Designing a minibinder for a PsbP C-terminal domain-containing protein

How does a binder grip a surface with so few side chains to hold? This site, on a PsbP C-terminal domain-containing protein from unclassified Elusimicrobiota, sets glycine-rich loops beside strands bearing charged, aromatic and aliphatic groups.

The target sequence is: MRNSLLAAALLWTAATAGWAAPKEFPMPTRSESVSELFRCVVPEDWRSEAKPAPDRGIRYTDESMAIEVIRYGLKDSKYPTPERFLESLRTGGVKLDKAGAVLVSGQDGMSYRRQYKIGGGDGPVGRTEWIFEEYVVLPQKGSFWVLKFESPSPVHQSEPEGADLWRRFLKGFRLG

Our 64-residue binder starts as: LSAEHVRPLSPEEKEWLRRQPVTVYPQDDGYFVVVIDDDPPLRYVLTPEQFAEVFGGRPLPIVR

A model of the two together, with the target as the first chain:
Amino acid sequence: MRNSLLAAALLWTAATAGWAAPKEFPMPTRSESVSELFRCVVPEDWRSEAKPAPDRGIRYTDESMAIEVIRYGLKDSKYPTPERFLESLRTGGVKLDKAGAVLVSGQDGMSYRRQYKIGGGDGPVGRTEWIFEEYVVLPQKGSFWVLKFESPSPVHQSEPEGADLWRRFLKGFRLG
Amino acid sequence: LSAEHVRPLSPEEKEWLRRQPVTVYPQDDGYFVVVIDDDPPLRYVLTPEQFAEVFGGRPLPIVR
């Protein structure tokens, strides 16, 4: 008989454990620490790639979805201000929706969304792929950070695993 | 960015695309983003060679 059978009543008395019991985590994760710049948690089997110059960033991906962490607003950066970055997202006939504030690393970031289809591909007619993107802009003194999510899933957070993955990433992301 | 979305085009798709009302966004890396008005927008990312093959005699609205 386990000592914790009566401690199970004690755990029940702790009141938060059972119904707030730890969710089974759907996949293993790993922690990433990039010098003194940022820390985050990504799925263990996602690979990391440096963004090509002049971007200062890392792309984490499983070939279907991606999360990118990018710093702009430095002297050699492609975008000197958040406004110049956001304007770049409005090109190509794509609307950029302001989705509102989101708490990231203890500060308010601003979330933006866009979506589009990519034409071409296999077969005589080709195929269209739906691309959903969400960007969180985190202003800093003398720079800013962009956190990007890219997914082939449609634009809703309530059901797709991709949207849940993104929410967890944002909760675990830390500057410094 | 642009190179990741380049796709082969079938002859039928080239001919279909040639007939569409499009807006062209030349990119800094030399590629062309060709947009068909839809919801959400339909984009084709073309190399210079593909762009010339599909559109190379047609006056088009180009957005810089």

Every structure and binding outcome here is computed, not measured. Each mutant carries replacements in the best binder so far, the parent sequence, which changes only when a mutant improves on it.

1. Problem: Evaluate tyrosine 44 to arginine: better binder, worse, or equivalent? Solution: Worse, by prediction. Tyr44, on the binder's third strand, rests against target Gly119. The mutant cannot be placed reliably, so we can only infer that a flat ring suits this bare backbone better than a flexible cation.

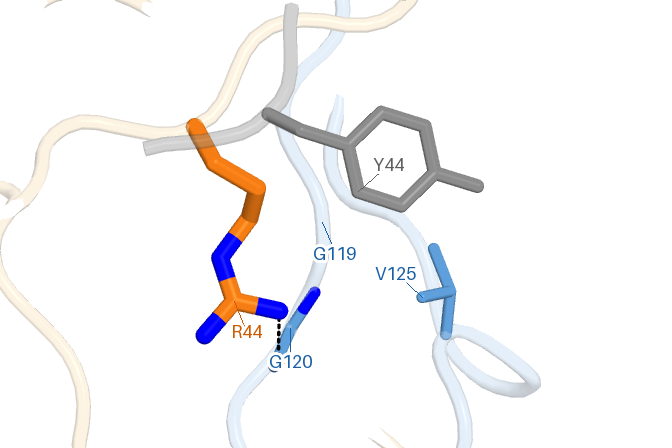
Tyrosine 44 (gray) to arginine (orange), with target Gly119, Gly120 and Val125 (blue). These views use one predicted model apiece and draw its polar contacts as dashes; only those that persist from model to model count as bonds in the text.

2. Problem: Would histidine 5 to arginine, with tyrosine 44 to phenylalanine, be worth keeping? Solution: Not especially; predicted binding barely changes. In the binder's opening loop, His5 only grazes target Ile118. Arg5 packs there, hydrogen-bonds to target Tyr116 and pairs with Glu133 and Glu150, but nears the like-charged Lys148. Binder Phe44 keeps target Gly119 and adds Gly120. More contacts need not mean a better design.

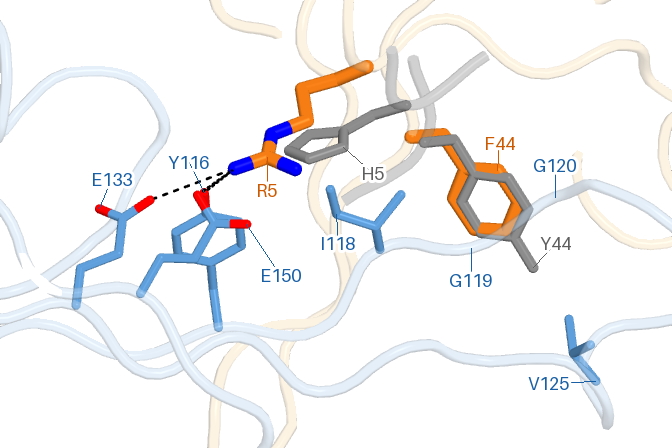
Histidine 5 to arginine and tyrosine 44 to phenylalanine, with target Tyr116, Ile118, Gly119, Gly120, Glu133 and Glu150.

3. Problem: Does proline 41 to threonine strengthen binding? Solution: Yes, predicted binding rises, making this the parent sequence. This loop position keeps its backbone hydrogen bond to target Lys117 and trades packing against Val94 for further hydrogen bonding to that lysine, which may help. Binder Asp39 also takes over the Lys117 salt bridge from Asp38, while binder His5 reaches target Tyr116 and binder Trp16 meets target Val125.

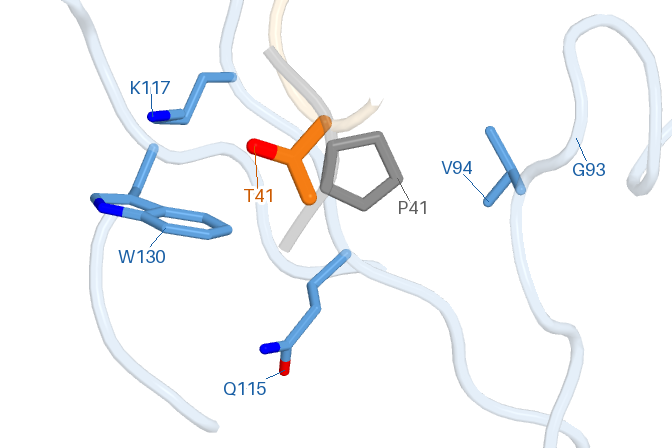
Proline 41 to threonine, with target Val94 and Lys117.

4. Problem: Evaluate threonine 41 to isoleucine with leucine 42 to isoleucine: better, worse, or equivalent? Solution: Far worse, by prediction. Binder Thr41 hydrogen-bonds to target Lys117, and binder Leu42 lies against target Lys117 and Thr128. The mutant has no dependable bound arrangement. The lost hydroxyl or new branching near the backbone could be responsible; we cannot separate them.

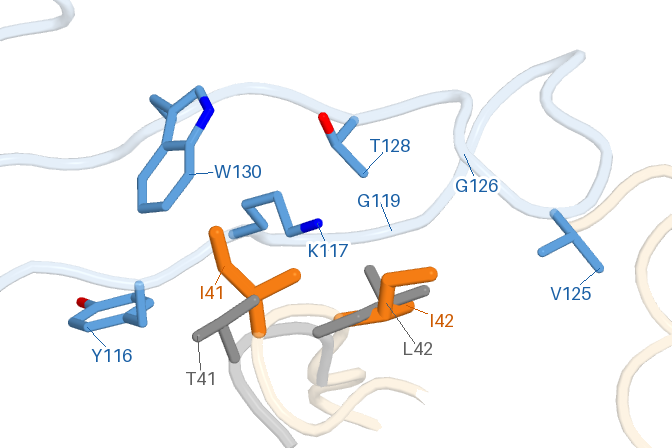
Threonine 41 and leucine 42 to isoleucine, overlaid on the parent's pose, with target Lys117 and Thr128.

5. Problem: Would histidine 5 to glutamate be worth adopting? Solution: No, predicted binding declines sharply. Binder His5 hydrogen-bonds to target Tyr116 and touches Ile118, whereas the mutant's placement is uncertain. The target's nearby Glu133 and Glu150 plausibly repel another carboxylate.

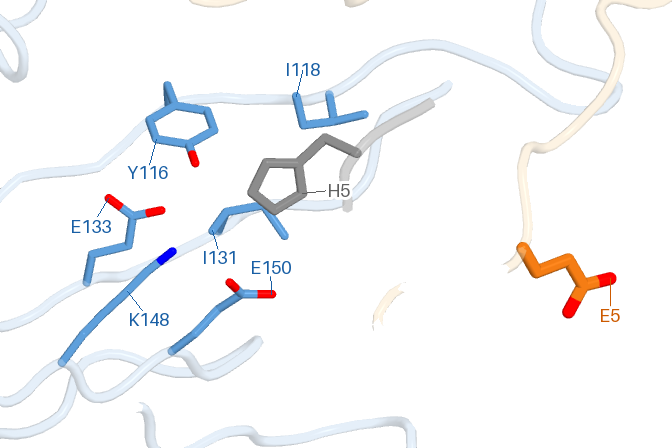
Histidine 5 to glutamate, overlaid on the parent's pose, with target Tyr116, Ile118, Glu133 and Glu150.

6. Problem: Do glutamate 13 to glutamine and proline 61 to arginine improve binding? Solution: Yes, predicted binding goes up, and both enter the parent sequence. On the binder's first helix, Glu13 merely brushes target Gly120 and Gly121. Gln13 packs against target Gly120 and Val125 and hydrogen-bonds to the backbone of Gly121 and Gly123, while binder Ser10 and Glu12 gain target Pro124. An amide can donate to backbone carbonyls, as a carboxylate cannot. Binder Arg61 makes no lasting contact, but neither replacement is tested alone, so the credit stays with the pair.

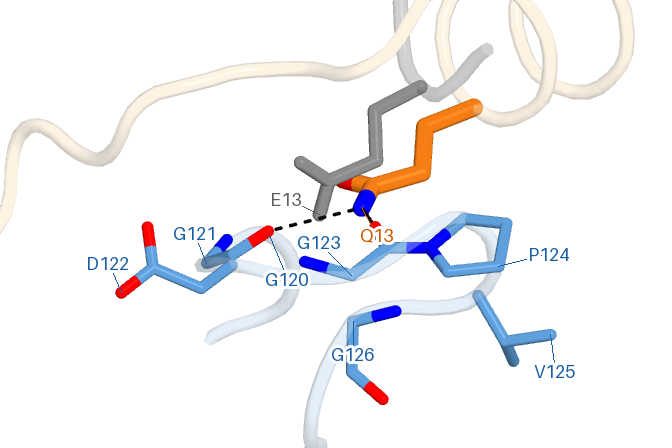
Glutamate 13 to glutamine, with the target loop from Gly120 to Gly126.

7. Problem: Evaluate histidine 5 to tyrosine: better, worse, or equivalent? Solution: Equivalent, as modelled. Both rings lie against target Ile118 and Ile131. Tyrosine adds a hydrogen bond to target Glu150, which perhaps only repays the cost of displacing water.

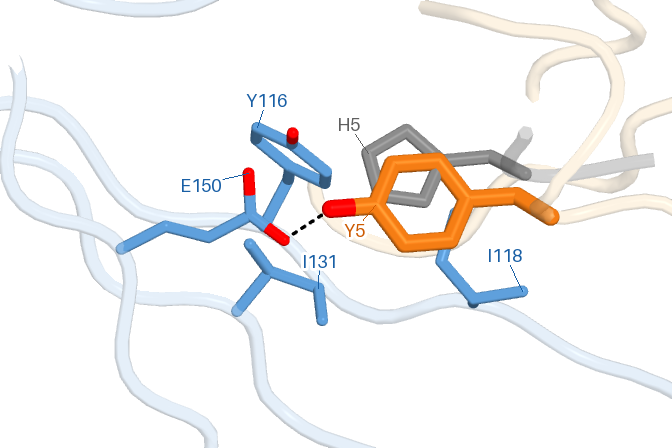
Histidine 5 to tyrosine, with target Ile118, Ile131 and Glu150.

8. Problem: If we try arginine 7 to glutamine, should we keep it? Solution: No, predicted binding falls steeply. From the binder's opening loop, Arg7 stretches along target Ile118, Gly120 and Gly121 and forms a salt bridge with Glu129. The mutant finds no convincing fit, possibly because glutamine lacks both the reach and the charge.

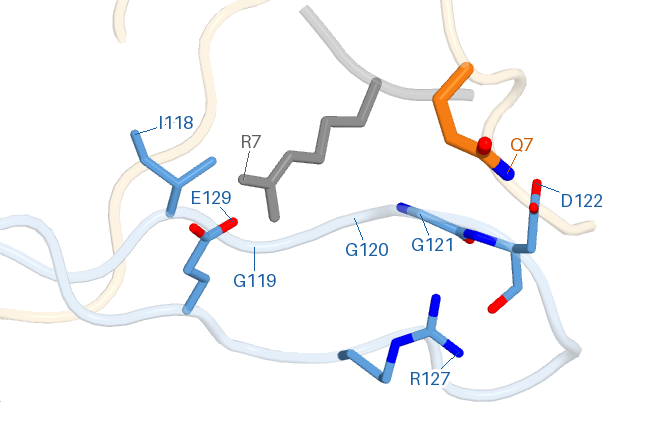
Arginine 7 to glutamine, overlaid on the parent's pose, with target Ile118, Gly120, Gly121 and Glu129.

9. Problem: Does leucine 1 to phenylalanine tighten binding? Solution: Yes, predicted binding improves, and the parent sequence takes it up. At the binder's tip, Leu1 touches only target Tyr116, whereas Phe1 also reaches target Val94 and Ile118. The broad ring probably covers this hydrophobic patch more fully.

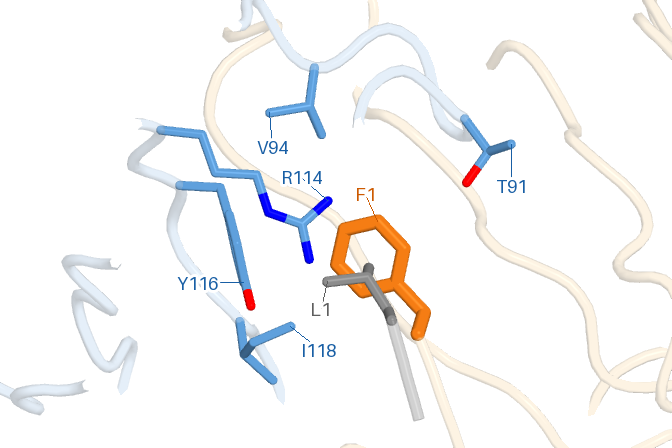
Leucine 1 to phenylalanine, with target Val94, Tyr116 and Ile118.

10. Problem: Evaluate arginine 43 to lysine: better, worse, or equivalent? Solution: Better, by prediction, so it joins the parent sequence. This third-strand position keeps its hydrogen bonds to the backbone of target Gly92, Lys117 and Gly119 and its packing against Tyr116, but releases Ile118. Elsewhere, binder Phe1 exchanges target Ile118 for Thr91, binder Gln27 hydrogen-bonds to that threonine, and binder Glu4 pairs with target Arg59. The smaller cation may let the surrounding interface settle.

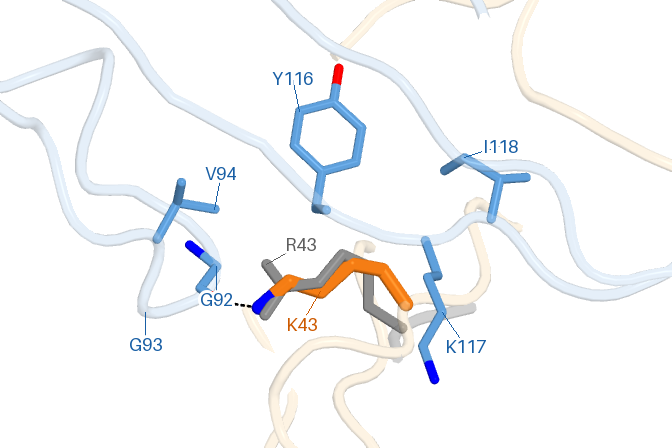
Arginine 43 to lysine, with target Gly92, Tyr116, Lys117 and Ile118.

11. Problem: Would arginine 7 to alanine be worth keeping? Solution: No, computed binding declines. Alanine still touches target Gly120 but loses Ile118 and the Glu129 salt bridge, again suggesting that length and charge matter. The contacts do not explain why glutamine costs more in its earlier parent.

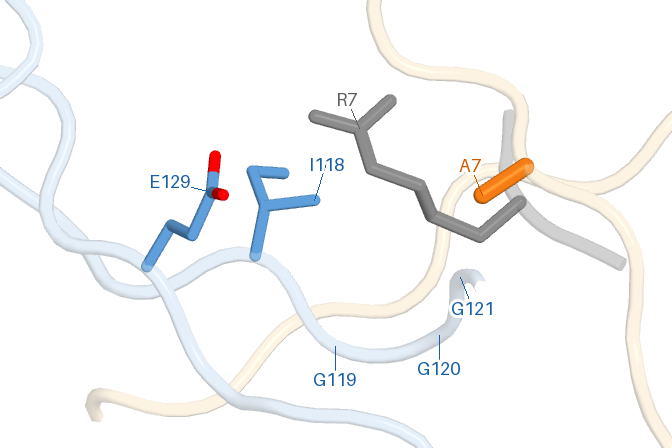
Arginine 7 to alanine, with target Ile118, Gly120 and Glu129.

12. Problem: Does leucine 9 to isoleucine improve binding? Solution: No, predicted binding stays about the same. Either side chain at this loop position only skims target Gly120, so its branching probably matters little.

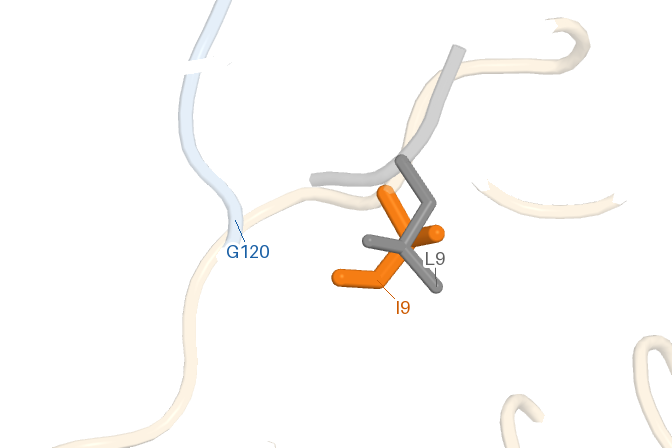
Leucine 9 to isoleucine, with target Gly120.

13. Problem: Evaluate tyrosine 25 to arginine: better, worse, or equivalent? Solution: Far worse, as modelled. Tyr25, on the binder's first strand, covers target Gly92 and Gly93. Arginine retains only Gly92, and binder Ser10 loses its hydrogen bond to target Gly123. A ring likely suits the flat glycine surface, though these modest changes hardly explain so large a drop.

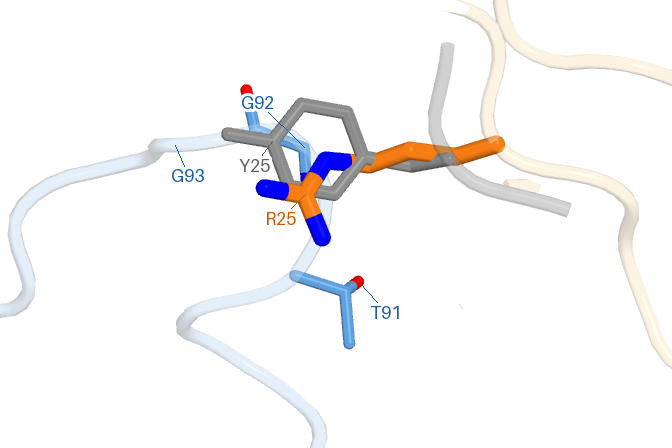
Tyrosine 25 to arginine, with target Thr91, Gly92 and Gly93.

14. Problem: Would glutamate 4 to lysine be worth adopting? Solution: Not especially; predicted binding hardly moves. Glu4, in the binder's opening loop, pairs with target Arg59 but sits near target Glu49. Lysine gives up both the attraction and the repulsion, and itself lies near Arg59. This mixed patch seems to favor neither charge.

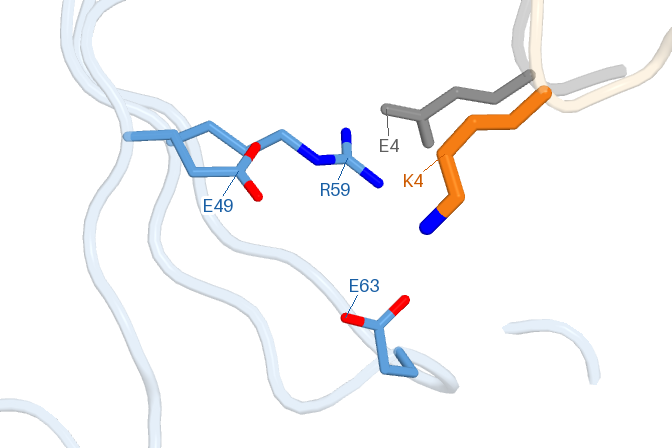
Glutamate 4 to lysine, with target Glu49 and Arg59.

15. Problem: Does phenylalanine 1 to isoleucine strengthen binding? Solution: No, it is predicted to bind worse. Isoleucine keeps target Tyr116 but loses Thr91 and Val94, and binder Gln27 and Val35 lose their holds on target Thr91 and Gly92. Like leucine, it appears too small to span the patch.

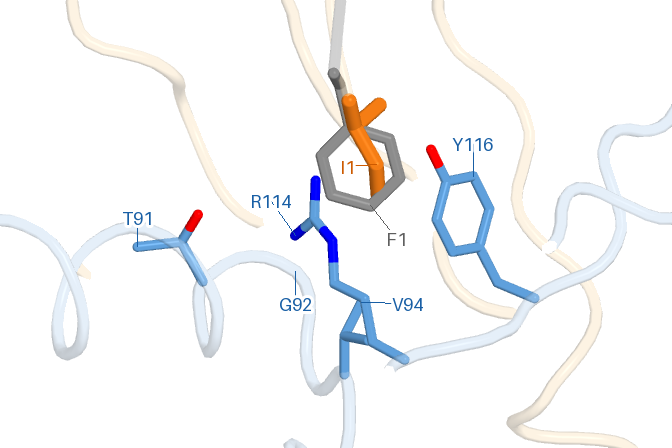
Phenylalanine 1 to isoleucine, with target Thr91, Val94 and Tyr116.

16. Problem: Would phenylalanine 1 to tyrosine be worth keeping? Solution: Not especially; expected binding is much the same. The ring stays against target Thr91 and Tyr116, losing Val94 while gaining a hydrogen bond to the Thr91 backbone. The trade looks even.

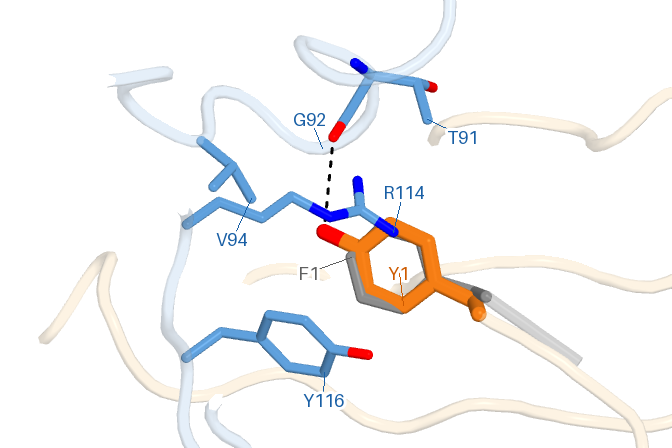
Phenylalanine 1 to tyrosine, with target Thr91, Val94 and Tyr116.

The best design is mutant 10, predicted to bind far better than the start, with a confidently modelled interface. It carries the replacements Phe1, Gln13, Thr41, Lys43 and Arg61.

Its sequence is: FSAEHVRPLSPEQKEWLRRQPVTVYPQDDGYFVVVIDDDPTLKYVLTPEQFAEVFGGRPLRIVR

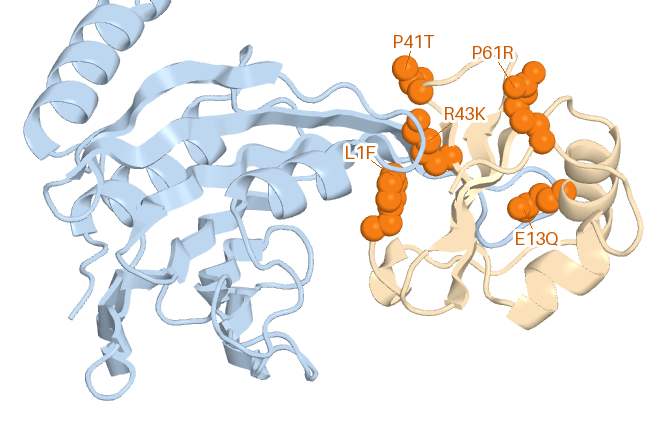
The final complex, with the target pale blue, the binder pale orange and the replaced side chains as orange spheres.

What, then, does this target want? The predictions favor a binder strand paired with the backbone of target Lys117 and Gly119, with threonine, leucine and lysine at binder positions 41 to 43. They favor aromatic rings at binder position 1, over target Thr91, Val94 and Tyr116, and at binder positions 25 and 44, against target glycines. They also favor binder Arg7 reaching target Glu129, and binder Gln13, tested only alongside Arg61, bonding to the glycine-rich loop's backbone.

Binder positions 4 and 9 appear tolerant, and position 5 accepts histidine, tyrosine and apparently arginine. The predictions disfavor glutamate at binder position 5, arginine at 25 or 44, shorter neutral residues at 7, aliphatic residues at 1, and paired isoleucines at 41 and 42.